Designing a minibinder for TusC, one variant at a time

The target is the sulfurtransferase complex subunit TusC from Alteromonadaceae.

Target sequence: MNPYLLIITCRPPYHSSSDIDAFEAALAASNVGLEVKFLFKDDGILQLLPSQAPEHIHHKNTFKKLSALPLFDVSDIFVCHHSVRERDIVLAAPDDSTLNWQMLDKAAVVALIQSASNVLVF

Starting binder sequence: QFDFKILRLTGRSPAARPAVRFLIRRLRRMRRQREERGMSKEEIQAALSEIFRLAAEFLEELEREEAAQ

Co-folded model of the target and the binder:
């Protein structure tokens, strides 16, 4: 079992720099050779809402940015199911090309956190 | 021995932004060192633990300064 760094992103897009910081930390950690797992939790799940119009360029740029994670070997991507249910939203199906995620229930989220060598919460 | 295993980098004072930038800059420097000289997995993990410790100490110092107002 390889040790891993868990990055949890908890803030909505464009609210602060927290979404950008989480993404950059994940890429930087993976580039140095750390095993990285990435979890969307709380309001962070709002980063996964698709843009449907060009005037929403900031949302489109956020989703395109996140789709780069697997390209930089950050492919263990998770979403807290409780956070989705609590907010009564529907997330888009993963893209065919680059970004897939796995929904985790509360127990799986706890296990993911407990098994990590280190955790960064953004 | 896991005192600094979890770092919360948001939801703190606005002064916490420098701690985030410090952490990211140190990870990027580790990449350069790995490319130039190599680093074992043990060295990478030790460096990560040190970065966590330094970031946590910086955040604690900021909280003490705010409490002293």
């Amino acid at each position: 079992m390889n040790p891993y760094l868990l990055i949890i992103t908890c803030r909505p897009p464009y609210h602060s720099s927290s979404d950008i910081d989480a993404f950059e930390a994940a890429l930087a950690a993976s580039n140095v050779g750390l095993e990285v797992k990435f979890l969307f939790k709380d309001d962070g799940i709002l980063q996964l809402l698709p843009s449907q119009a060009p005037e929403h360029i900031h949302h489109k740029n956020t989703f395109k940015k996140l789709s780069a994670l697997p390209l930089f070997d950050v492919s263990d991507i998770f979403v807290c199911h409780h956070s989705v249910r609590e907010r009564d939203i529907v997330l888009a199906a993963p893209d065919d090309s680059t970004l897939n995620w796995q929904m985790l229930d509360k127990a799986a989220v706890v296990a993911l956190i407990q098994s990590a060598s280190n955790v960064l919460v953004f | 021995q896991f005192d600094f295993k979890i770092l919360r980098l948001t939801g703190r004072s606005p002064a916490a932004r420098p701690a985030v930038r410090f952490l990211i800059r140190r990870l990027r420097r580790m990449r350069r060192q790995r490319e130039e000289r190599g680093m074992s997995k043990e060295e990478i993990q030790a460096a990560l633990s040190e970065i966590f410790r330094l970031a946590a100490e910086f955040l604690e110092e900021l909280e003490r300064e705010e409490a002293a107002q």

All structures and binding effects described here come from computation, not from experiment.

Is changing the binder's Thr10 to Asp neutral for binding?

Prediction: No, it is beneficial, and this variant becomes the best design so far. Thr10, on the binder's strand, rests against the target's Phe122. Asp keeps that contact, reaches the target's Arg11 and forms a backbone hydrogen bond with its Val121. A negative charge near arginine may help, although no salt bridge appears.

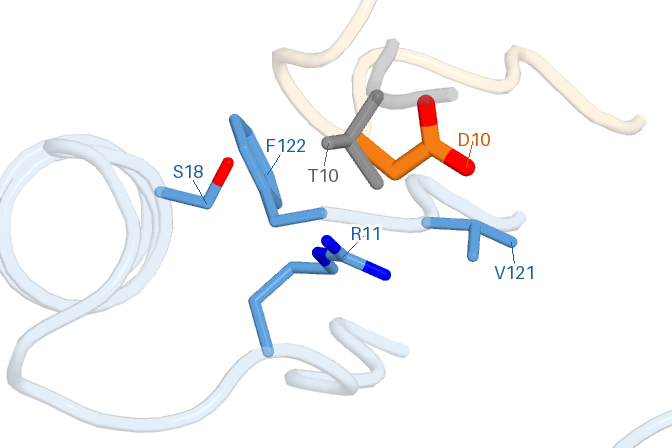
Thr10 to Asp near the target's Arg11, Val121 and Phe122, with the old side chain gray, the new one orange and target residues blue. These views use one predicted model apiece and draw its polar contacts as dashes; the discussion ignores those that don't recur across predictions.

How does Arg31 to His alter the interaction with the target?

Prediction: The interaction is diminished, so Arg stays. From the binder's first helix, Arg31 lies against the target's Asn31 and Val32. The shorter His reaches only Asn31, which suggests that length matters here.

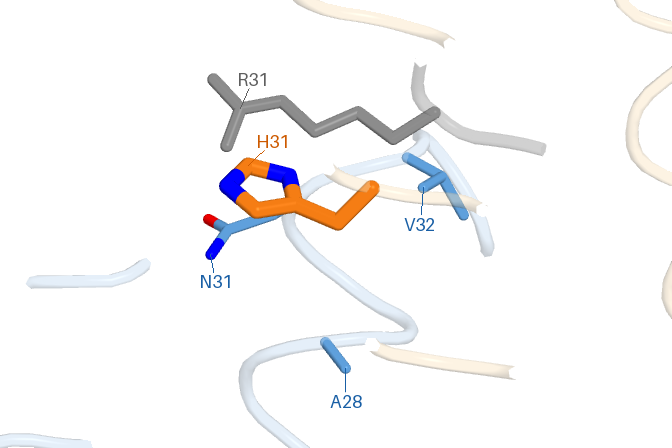
Arg31 to His beside the target's Ala28, Asn31 and Val32.

Does Leu48 to Ile undermine what the best design so far does well?

Prediction: Yes, it undermines it, and Leu is retained. Leu48, in the binder's second helix, meets the target's Leu34 and Asn118, whereas Ile meets only Leu34. The two are equally hydrophobic, so branching closer to the backbone probably spoils the fit.

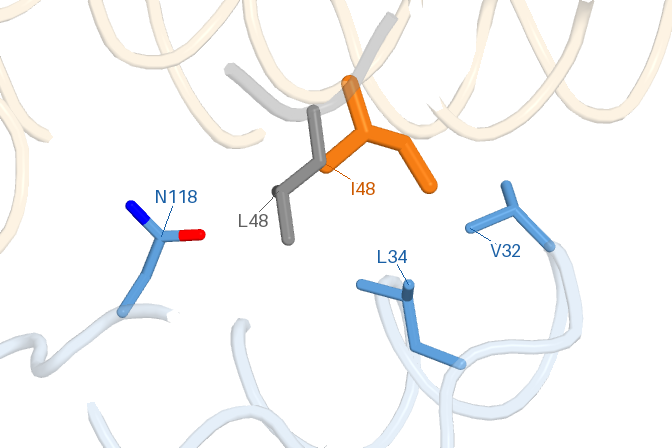
Leu48 to Ile beside the target's Val32, Leu34 and Asn118.

Would Arg8 to Asn, Ile44 to Phe and Phe52 to Arg together leave the binder binding any differently?

Prediction: Yes, far more weakly, and the variant is dropped. No reliable complex emerges. Beforehand, Arg8 touches the target's Val121, Ile44 its Leu34, and Phe52 its Leu5 and Asn118 through Leu120. Putting a charge into that last, largely hydrophobic patch is a plausible cause, but the three effects cannot be separated.

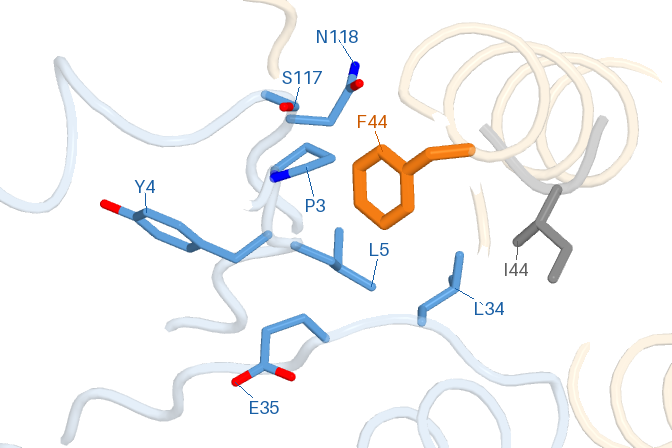
Ile44 to Phe near the target's Leu5, Leu34 and Asn118.

Is pairing Arg28 to Phe with Phe52 to Tyr a neutral change?

Prediction: No, it is detrimental, and neither is kept. Arg28 only grazes the target's Glu24, and Phe settles against its Ala28 instead. Tyr52 gains a hydrogen bond to the backbone of the target's Val119 but loses the contact with its Leu5. The new contacts apparently do not repay what is given up.

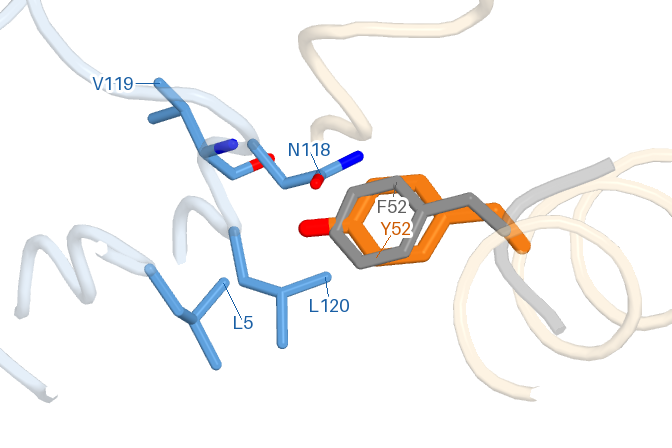
Phe52 to Tyr among the target's Leu5, Asn118, Val119 and Leu120.

What do Lys5 to Met and Leu7 to Ile do to the interaction?

Prediction: It is greatly diminished, and both are discarded. Lys5, in a binder loop, hydrogen bonds to the backbone of the target's Gln114 and Ala116 and touches its Ser117. Met, lacking the amino group, keeps only a backbone bond to the target's Val119. Ile7 preserves the contacts of Leu7, so the visible loss is mainly at position 5, though Ile may contribute.

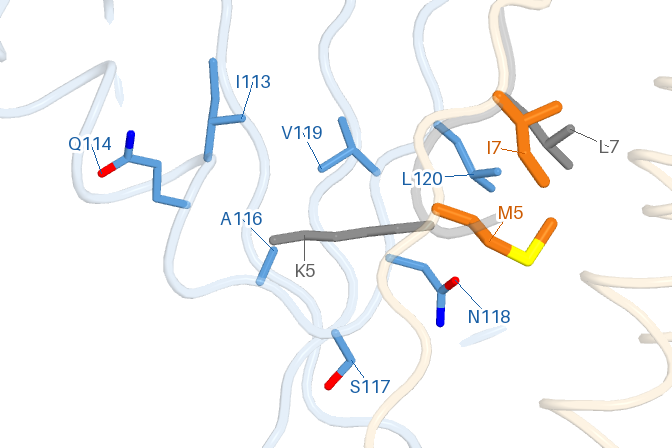
Lys5 to Met and Leu7 to Ile along the target's Gln114, Ala116, Ser117, Val119 and Leu120.

Do Asp10 to Gln, Ile24 to Arg and Arg31 to Leu undermine the best design so far?

Prediction: Yes, severely, so none is adopted. The binder has no dependable placement. The variant removes the acid near the target's Arg11, puts a charge where Ile24 leans on its Glu24, and shortens the side chain spanning its Asn31 and Val32. Any of these could be responsible.

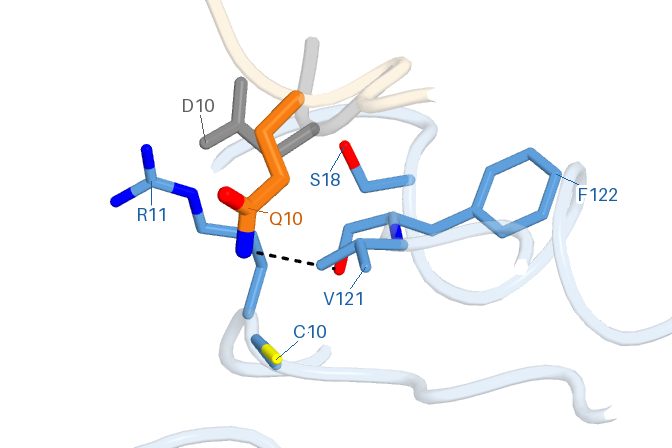
Asp10 to Gln near the target's Arg11, Val121 and Phe122.

Would Ile6 to Gln, Leu7 to Ile and Arg12 to Ser change how the binder binds?

Prediction: Yes, it binds far more weakly, and the variant is set aside. Its position on the target is uncertain. In the best design so far, Ile6 touches the target's Val119, and Leu7 pairs with its strand while covering Leu120. Removing Arg12 should ease repulsion from the target's Arg11, but any such relief seems outweighed.

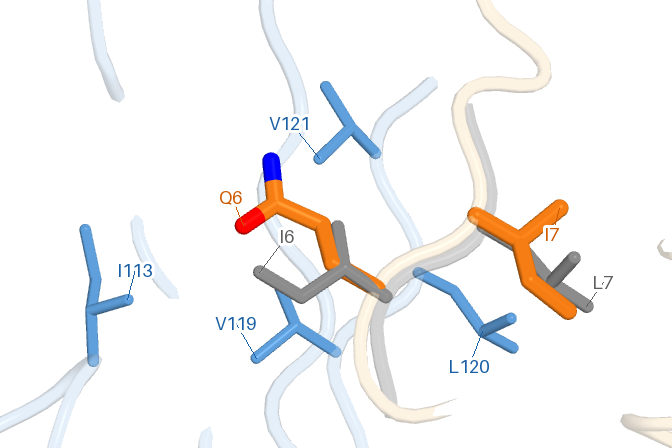
Ile6 to Gln and Leu7 to Ile beside the target's Val119, Leu120 and Val121.

Are Lys5 to Ala, Leu27 to Phe and Phe52 to Tyr neutral in combination?

Prediction: No, they are highly detrimental and go no further. Phe27 adds the target's Leu34 to the contacts Leu27 makes with its Ala28 and Ala29, and Tyr52 adds a hydrogen bond to its Val119 backbone. Ala5, however, loses the bonds to the target's Gln114 and Ala116. That loss or crowding by the larger side chains may explain the result.

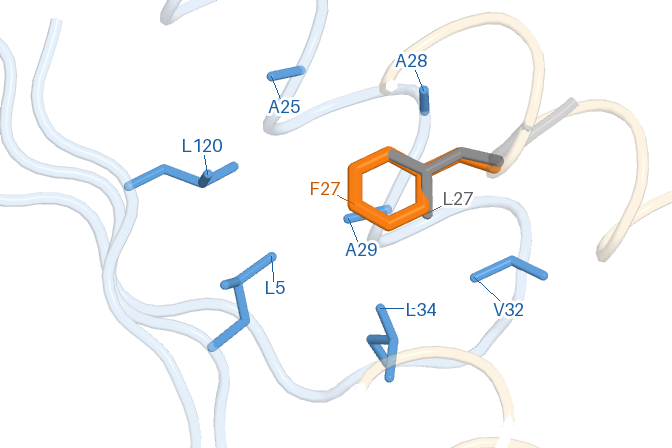
Leu27 to Phe near the target's Ala28, Ala29 and Leu34.

How do Arg8 to Val, Leu9 to Met and Gly11 to Met alter the interaction?

Prediction: It is greatly enhanced, and this variant becomes the best design so far. The binder shifts along the target's strand. Position 8 moves from the target's Val121 to Val119, and position 9 trades Phe122 for Leu120, with backbone bonds to both valines. Where Gly11 offered almost nothing, Met covers the target's Leu120 and Phe122 and bonds to its Val121 backbone.

The binder's Arg12 also gains contacts with the target's Arg11, Val121 and Phe122, while Lys5 gives up its bonds to Gln114 and Ala116. Longer strand pairing with more hydrophobic cover probably explains the gain, but no single substitution can claim it.

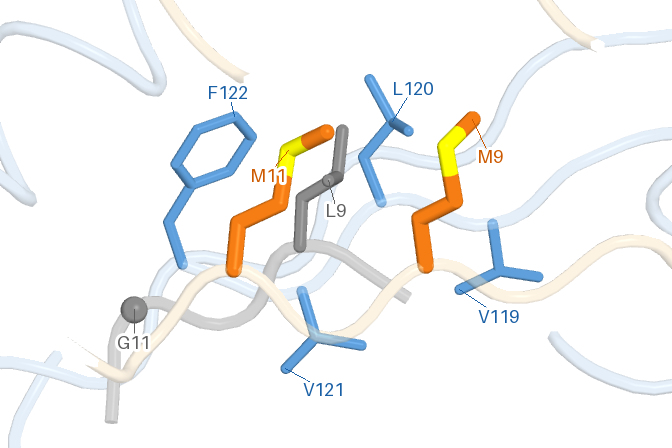
Leu9 to Met and Gly11 to Met along the target's Val119 to Phe122, with the old binder laid onto the new pose.

Do Leu27 to Val and Arg34 to Trp undermine what the best design so far achieves?

Prediction: Yes, badly, and both are rejected. No trustworthy binding arrangement is found. Val may be too short to reach the target's Ala28 and Ala29 as Leu27 does, and Trp is unlikely to reproduce the hydrogen bond from Arg34 to the backbone of the target's Val32.

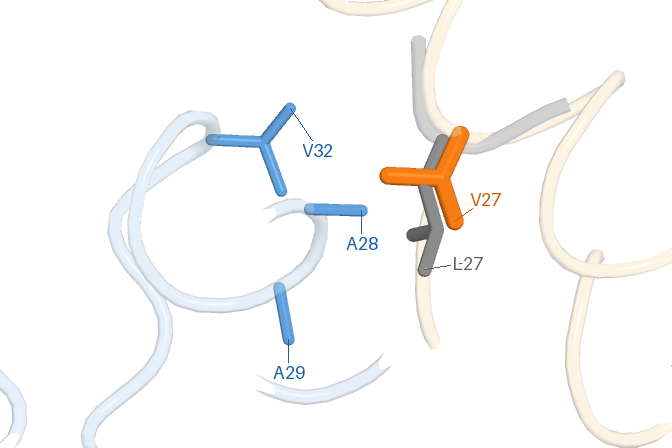
Leu27 to Val beside the target's Ala28, Ala29 and Val32.

Would Lys5 to Glu, Arg17 to Met and Leu23 to Tyr make any difference to binding?

Prediction: Yes, binding is far weaker, and the variant is not kept. The complex cannot be modelled with confidence. Lys5 now hardly meets the target, so suspicion falls more on the other two. Met cannot replace Arg17's salt bridge to the target's Asp21 or its hydrogen bond to Ser17, and Tyr brings bulk and a hydroxyl where Leu23 meets the target's Leu120.

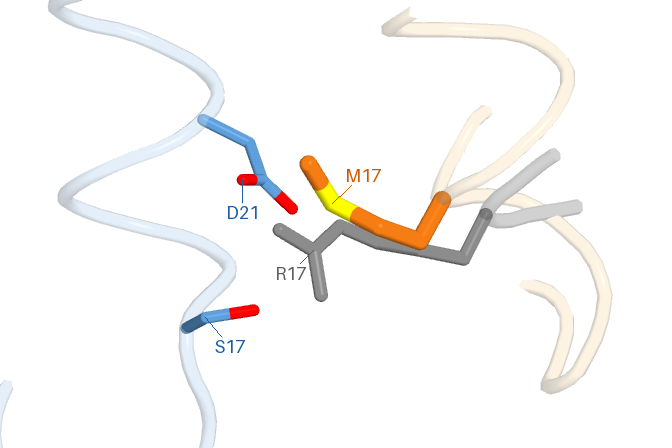
Arg17 to Met beside the target's Ser17 and Asp21.

Is combining Val20 to Leu with Met30 to Leu neutral for binding?

Prediction: No, it is beneficial, and both enter the best design so far. These first-helix positions keep their target partners, Asp21 and Phe122 for position 20 and Val32 for position 30, while the binder's Arg31 regains Val32. Leucine may fill the space better or steady the helix, but the contacts alone do not explain the gain.

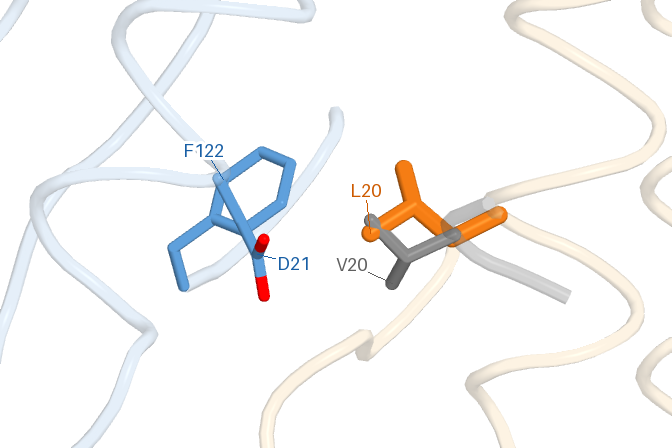
Val20 to Leu against the target's Asp21 and Phe122.

How does Phe52 to Tyr, on its own, affect the interaction?

Prediction: It is greatly diminished, so Phe stays. Phe52 now sits among the target's Leu5, Leu34 and Asn118. Tyr loses Leu34 and forms no hydrogen bond in return, suggesting that the hydroxyl suits this site poorly. Both earlier variants containing Tyr52 also fall behind, even with a hydrogen bond.

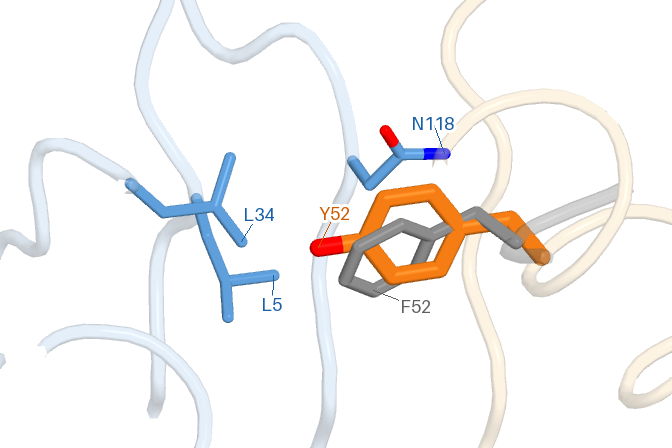
Phe52 to Tyr among the target's Leu5, Leu34 and Asn118.

Do Met11 to Ile, Arg17 to Lys and Arg34 to Pro undermine the best design so far?

Prediction: Yes, sharply, and none is carried forward. The binder finds no convincing seat. Ile changes the shape presented to the target's Phe122, and Lys keeps the charge facing its Asp21 but has less reach. Pro cannot donate a hydrogen bond to the target's Val32 and may disrupt the binder's helix. Their individual costs are unknown.

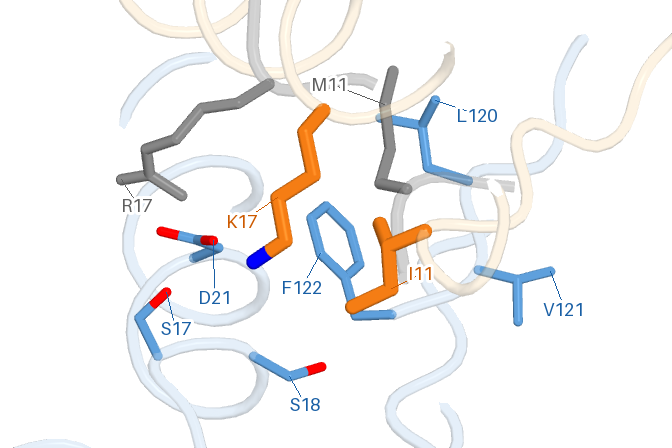
Met11 to Ile and Arg17 to Lys near the target's Asp21, Val121 and Phe122.

Would Arg12 to Gln, Leu30 to Trp and Arg34 to Glu leave the binder binding any differently?

Prediction: Yes, far more weakly, so the variant is dropped. The binder moves, and Gln12 only brushes the target's His15 and Ser16, where Arg lay against Arg11, Val121 and Phe122. Position 30 swaps the target's Val32 for Leu34, and Glu34 makes no lasting contact. The binder's Met9 and Met11 each lose a backbone bond, so disturbed strand pairing may be part of the cost.

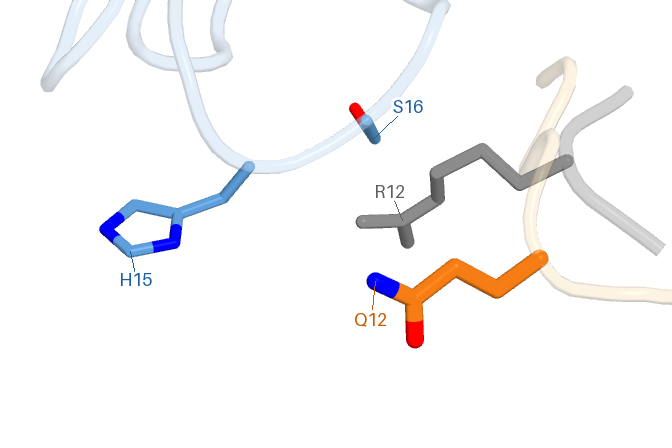
Arg12 to Gln near the target's His15 and Ser16, with the old binder laid onto the new pose.

The best design overall carries Arg8 to Val, Leu9 to Met, Thr10 to Asp, Gly11 to Met, Val20 to Leu and Met30 to Leu. It is predicted to bind far better than the starting design, with a confidently modelled interface.

Final binder sequence: QFDFKILVMDMRSPAARPALRFLIRRLRRLRRQREERGMSKEEIQAALSEIFRLAAEFLEELEREEAAQ

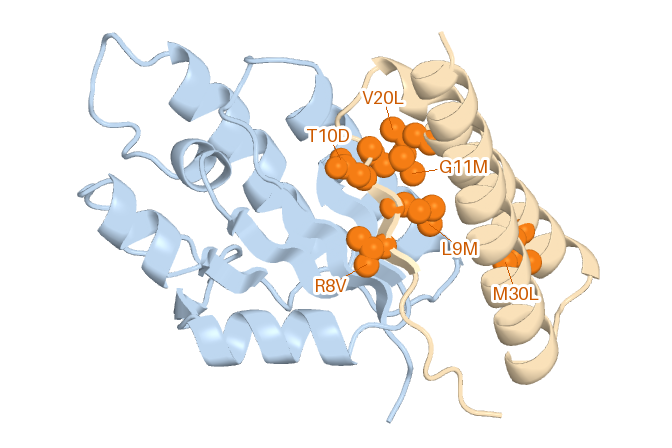
The whole final complex, with the target pale blue, the binder pale orange and side chains that differ from the start as orange spheres.

The predictions favor a binder strand that pairs with the target's Ser117, Val119 and Val121 through the backbones of Leu7, Met9 and Met11. Hydrophobic side chains at binder positions 8, 9 and 11 cover the target's Val119, Leu120 and Phe122, with Arg12 extending the contact. Asp10 helps before the binder shifts but has no clear target contact afterward.

On the binder's first helix, they favor aliphatic side chains at 20, 23, 24, 27 and 30. Arginines at 17, 21 and 28 pair with the target's Asp21 and Glu24, while those at 31 and 34 reach its Val32. On the second helix, Leu48 and Phe52 suit the patch around the target's Leu34.

The clearest things to avoid, each tried alone, are His at binder position 31, Ile at 48 and Tyr at 52. More tentatively, because these changes come only in combinations, the predictions argue against replacing Arg17 or Arg34 and against putting aromatic rings at 23, 27 or 30.